# A nanobody against a GLPGLI family protein

Target, a GLPGLI family protein from Flavobacteriaceae: MKSVFFPLLLFISTSIAAQINKGAFDDYIYFINQNRPTYEGVEGTPYLSESFTPAMIDNFKDVVYIKFNAFADNIEFKKPDDDVAILSMEKDYRFKLLDGQNTQYEIHDYINAKGATKRTFFKKIGGGEDFTLFLKHNVKYTPKKMATSGFEQNQPAKFTKIRDTYYIGQPKEDYTNLVAIPSRKKEISTFFDKKSKTMLQFIKKEKLKLDNEDDLVKIFKFYWSED

Starting nanobody, numbered sequentially like the target: QVQLQESGGGLVQAGGSLRLSCAVSGSIFFPYLFGWYRQAPGKQREFVASILGDDRTDYRDSVKGRFTISRDNAKNTVYLQMNSLKPEDTAVYYCNARPLLLPRDADSYRYWGQGTQVTVSS

All structures and binding effects described here are computed; none is measured.

## Side chains of CDR3 and CDR2

With threonine in place of the nanobody's Leu101, affinity will probably fall sharply. This CDR3 leucine nestles among target Ile168, Gln170, Phe191, Phe220 and Trp224, whereas the mutant cannot be placed reliably on the target. Threonine is presumably too short and polar for this largely hydrophobic pocket. The starting design remains the template, the best design so far.

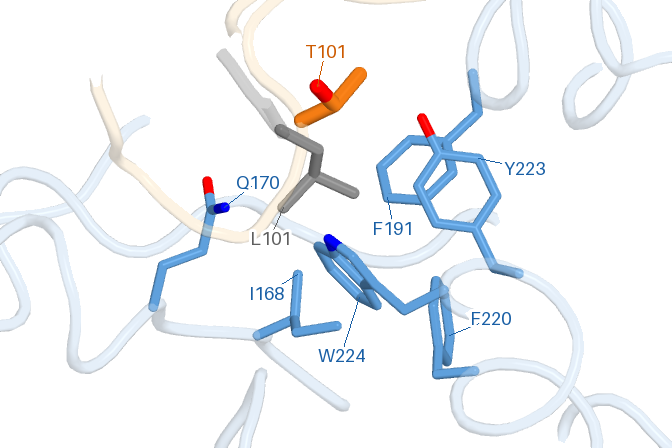
Threonine in place of Leu101, overlaid on the template's pose near target Ile168, Phe191, Phe220 and Trp224, with the old side chain gray, the new one orange and target residues blue. Here and below, any dashes link polar atoms that lie close in one sampled model; the discussion ignores those that don't recur across predictions.

If isoleucine is put in place of Leu52 in CDR2, the template is predicted to be outperformed. Leucine rests against target Ile111 and Asn177, isoleucine against Ile111 alone. The contacts do not explain the gain, though a β-branched side chain may fit better here. This mutant becomes the template.

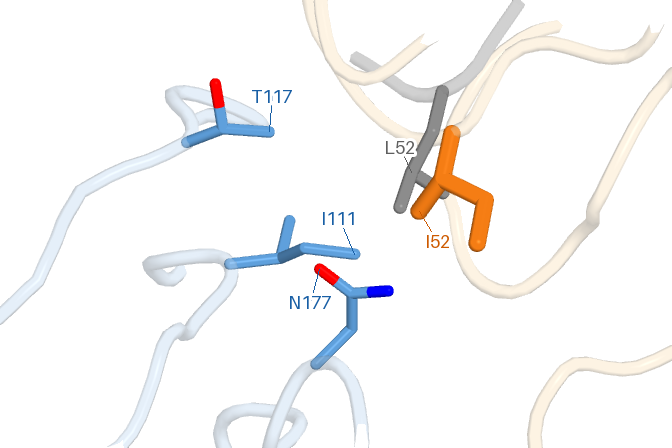
Isoleucine in place of Leu52, with target Ile111, Thr117 and Asn177.

The predicted effect of aspartate in place of Tyr109 in CDR3 is negative. Tyrosine lies against target Lys194, and aspartate forms a salt bridge with it instead. An exposed ion pair, competing with water, may be worth less than the ring's packing. Tyrosine stays.

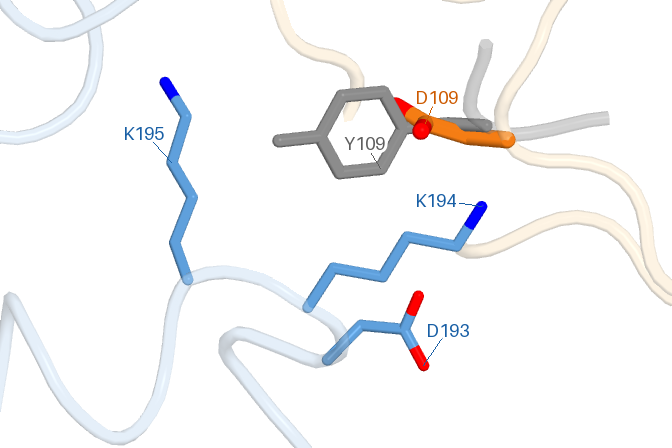
Aspartate in place of Tyr109, with target Asp193, Lys194 and Lys195.

With leucine in place of Gly53 and phenylalanine in place of Arg104, the nanobody is expected to bind far less tightly. Gly53 in CDR2 grazes target Ile111, Gly115 and Thr117. Arg104 in CDR3 pairs with target Asp130 and lies against Trp224 and Asp227. The mutant has no dependable binding pose and is dropped. Crowding at position 53, the lost charge or both could be responsible.

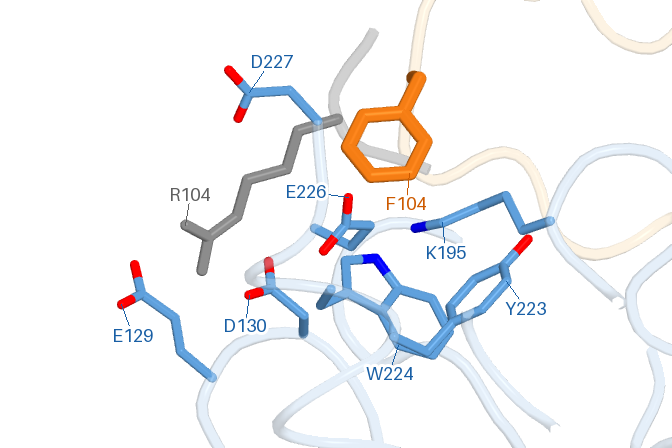
Phenylalanine in place of Arg104, with target Asp130, Trp224, Glu226 and Asp227.

## Along CDR3, and the edge of CDR1

With tyrosine in place of Leu100, affinity will probably stay about the same. The ring keeps leucine's packing against target Val179, but the backbone hydrogen bond to target Gln170 disappears, as does the salt bridge from the nanobody's Arg98 to target Glu173. The site seems to tolerate an aromatic ring without rewarding it, and leucine is retained.

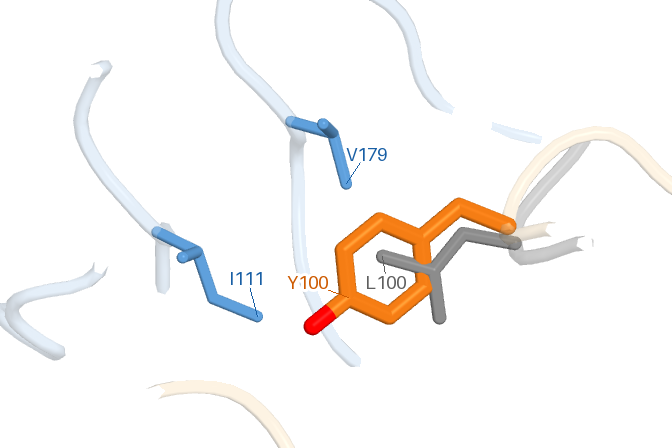
Tyrosine in place of Leu100, with target Ile111 and Val179.

Given isoleucine in place of Leu102, the mutant should roughly match the template. Backbone hydrogen bonds to target Gln170 and Trp224 persist, while one to Lys172 is lost and packing against Glu173 appears. This position seems to work mainly through its backbone, which either isomer supplies. The template is unchanged.

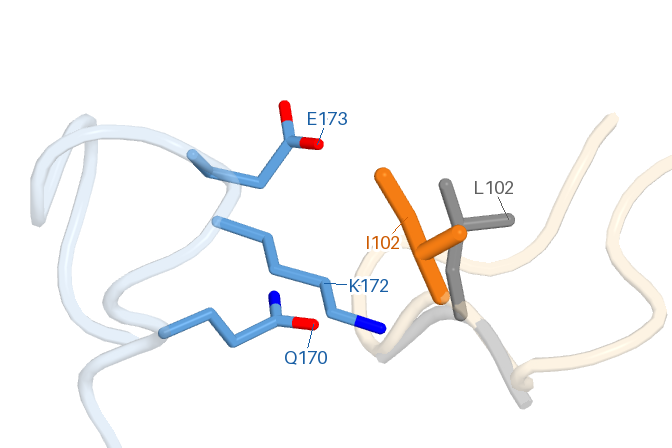
Isoleucine in place of Leu102, with target Gln170, Lys172 and Glu173.

The computed effect of serine in place of Leu100 is negative. Serine preserves the backbone bond to target Gln170 but no longer reaches Val179, and the nanobody's Arg56 loses its hydrogen bond to target Asn177. Since tyrosine is tolerated, the likely requirement is enough nonpolar bulk to cover the valine. Leucine stays.

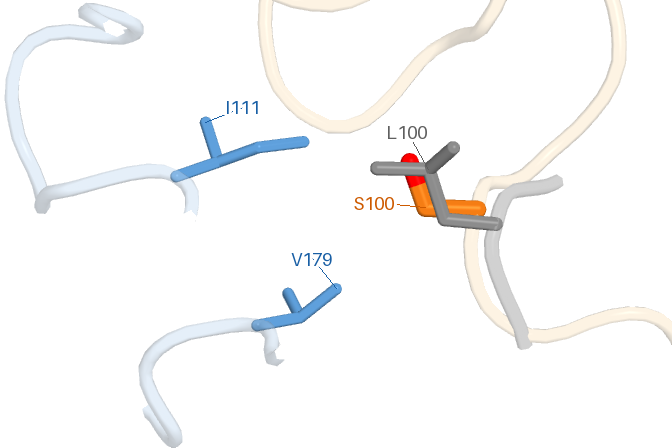
Serine in place of Leu100, with target Ile111 and Val179.

With leucine in place of Asp105 and asparagine in place of Tyr111, both in CDR3, the nanobody is predicted to bind less tightly. Position 105 only brushes target Asp227 in either form. Tyrosine both packs against and hydrogen-bonds to target Asp193, whereas asparagine makes no lasting contact. Salt bridges from the nanobody's Arg98 and Arg104 also vanish. The pair is discarded, with neither mutation singled out as the cause.

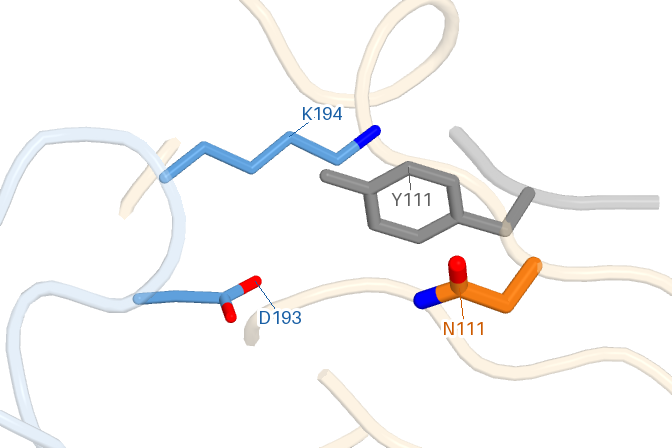
Asparagine in place of Tyr111, with target Asp193 and Lys194.

With histidine in place of Ser27 in CDR1 and glutamine in place of Leu100, affinity will probably decrease. Histidine settles against target Thr190, which serine hardly reaches, and glutamine keeps leucine's contacts with target Gln170 and Val179. The contacts give no clear reason for the loss, although a polar amide may suit the valine poorly. Neither mutation is kept.

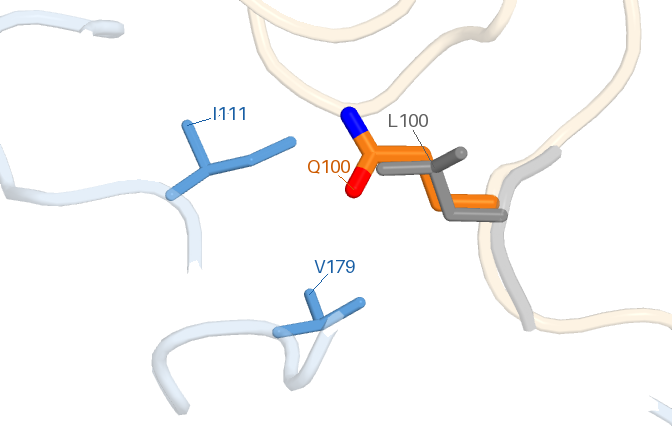
Glutamine in place of Leu100, with target Ile111 and Val179.

Against a mutant with leucine in place of Arg104 and asparagine in place of Tyr111, the template is expected to remain the better binder. Leucine gives up arginine's hold on target Asp130, Trp224 and Asp227. Asparagine hydrogen-bonds to target Asp193 this time, but lacks the ring's packing. The nanobody's Leu101 also slips off target Phe220. Either mutation could contribute, and both are dropped.

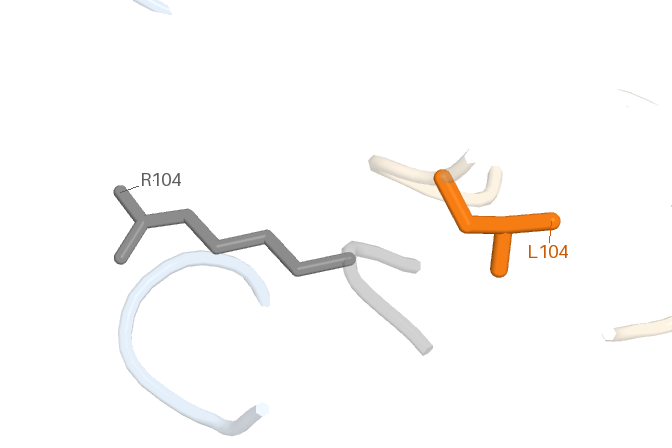
Leucine in place of Arg104, with the template overlaid on the mutant's pose and no target residue near enough to draw.

## CDR2, CDR1 and the surface around target Asp193

The predicted effect of lysine in place of Ile52 is negative. Isoleucine packs against target Ile111, while lysine only skims that residue, Thr176 and Asn177. The nanobody's Asp55 also loses its hydrogen bond to target Thr117. A flexible, charged side chain is probably a poor partner for this nonpolar spot, and isoleucine stays.

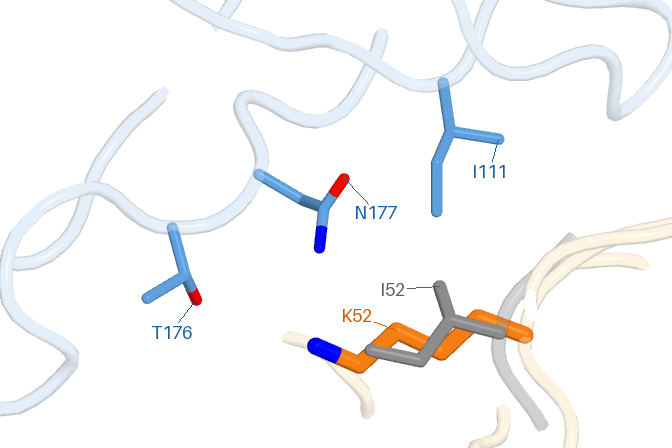
Lysine in place of Ile52, with target Ile111, Thr176 and Asn177.

With tyrosine in place of Phe30 in CDR1 and histidine in place of Tyr111, the nanobody is predicted to bind more tightly. In the template, Phe30 merely grazes target Thr190. Tyr30 lies against target Ile111, Val179, Ala180 and Phe191, and hydrogen-bonds to the Ala180 backbone. Histidine keeps the hydrogen bond to target Asp193, though not the packing. The new CDR1 contacts are a plausible cause, but neither mutation is tested alone. Both enter the template.

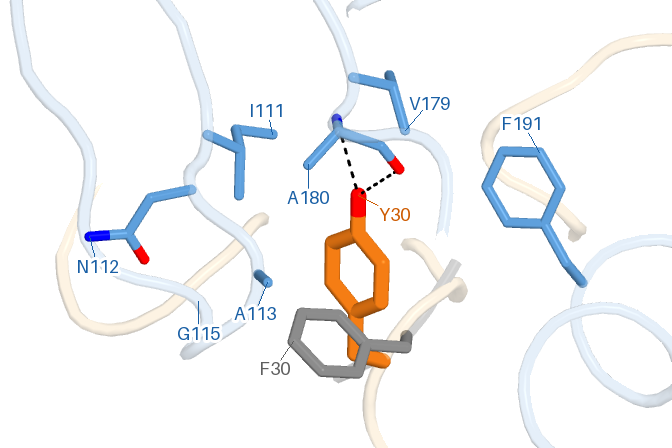
Tyrosine in place of Phe30, with target Ile111, Val179, Ala180 and Phe191.

With alanine in place of Pro99 in CDR3 and tyrosine in place of His111, affinity will probably decrease. Alanine loses proline's contact with target Asp193, while tyrosine regains packing there and keeps the hydrogen bond. Proline's rigidity may help shape the loop, but its loss cannot be separated from the reversal at position 111. The template stands.

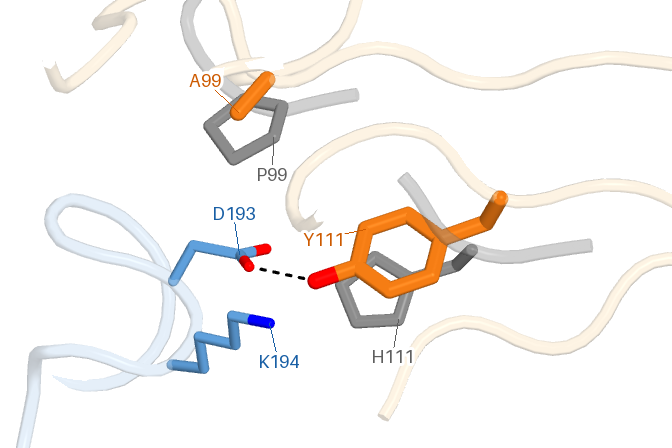
Alanine in place of Pro99 and tyrosine in place of His111, with target Asp193 and Lys194.

If isoleucine is put in place of Leu102 in this newer template, the two designs should bind about equally well. Both isomers bond through the backbone to target Gln170 and Trp224 and rest against Glu173, again suggesting that branching matters little here. Leucine is retained.

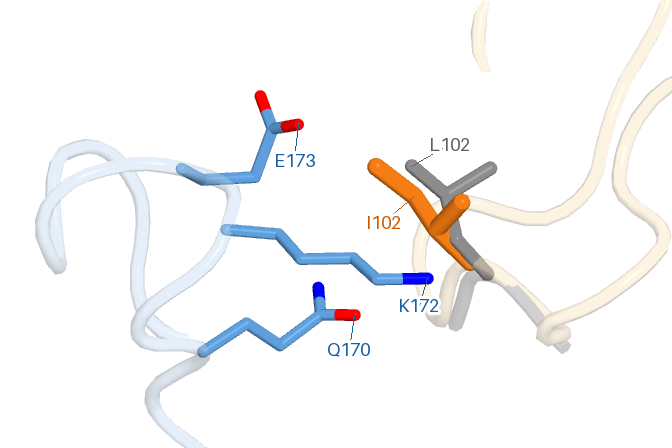
Isoleucine in place of Leu102, with target Gln170, Lys172 and Glu173.

The computed effect of leucine in place of Pro31 in CDR1 is positive. Proline touches target Thr190 and Phe191, while leucine lies along the same helix at Glu187 and Thr190. The nanobody's Ile28 also gains contact with Glu187, but its Tyr30 leaves target Ile111, Val179 and Ala180. Removing proline may let the loop settle better against the helix. This mutant becomes the template.

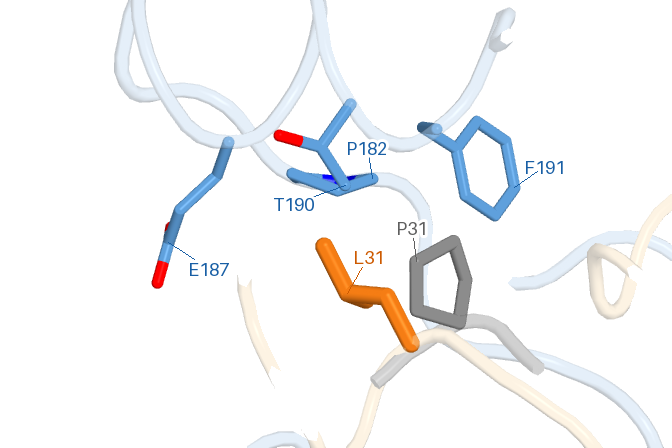
Leucine in place of Pro31, with target Pro182, Glu187, Thr190 and Phe191.

With serine in place of Gly53 and glutamate in place of Leu100, the nanobody is expected to bind far less tightly. The model finds no trustworthy pose, so new contacts cannot be read. Serine may crowd the approach to target Gly115 and Thr117, and glutamate would bring a charge next to target Val179. Their effects are not separable, and both are discarded.

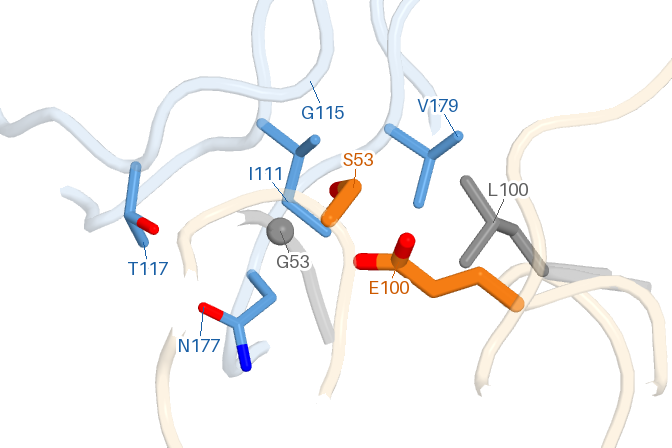
Serine in place of Gly53 and glutamate in place of Leu100, overlaid on the template's pose near target Ile111, Gly115, Thr117 and Val179.

## What the target favors

The best design carries Tyr30, Leu31, Ile52 and His111. It is predicted to bind far better than the starting nanobody, with moderate confidence in the modelled interface.

Its sequence: QVQLQESGGGLVQAGGSLRLSCAVSGSIFYLYLFGWYRQAPGKQREFVASIIGDDRTDYRDSVKGRFTISRDNAKNTVYLQMNSLKPEDTAVYYCNARPLLLPRDADSYRHWGQGTQVTVSS

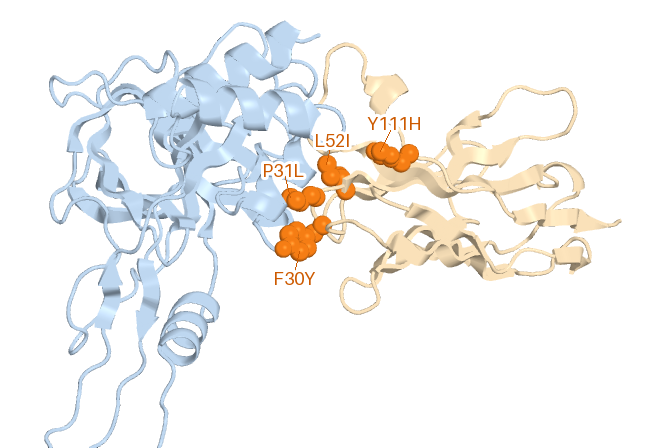
The final complex, with the target pale blue, the nanobody pale orange and side chains that differ from the start as orange spheres.

The predictions favor a hydrophobic center in CDR3. Leu101 fills the pocket lined by target Ile168, Phe191, Phe220, Tyr223 and Trp224. Position 100 needs leucine or similar nonpolar bulk against target Val179, while position 102 accepts leucine or isoleucine and bonds through its backbone. Around this center, the favored design has Arg104 paired with target Asp130, Tyr109 against target Lys194, and Pro99 and His111 at target Asp193.

In CDR2, the predictions favor isoleucine at position 52 against target Ile111, with Asp54, Asp55 and Arg56 making polar contacts to target Thr117 and Asp109. In CDR1, they favor leucine at position 31 along the target helix. Beside it, Tyr30 ends up against target Ala113 and Lys114 and hydrogen-bonded to Glu187, so its earlier contacts appear dispensable.

The predictions disfavor small polar residues at nanobody positions 100 and 101, lysine at 52 and aspartate at 109. Replacing Gly53, Pro99 or Arg104, or placing asparagine at 111, also looks risky, though that evidence comes only from paired mutations.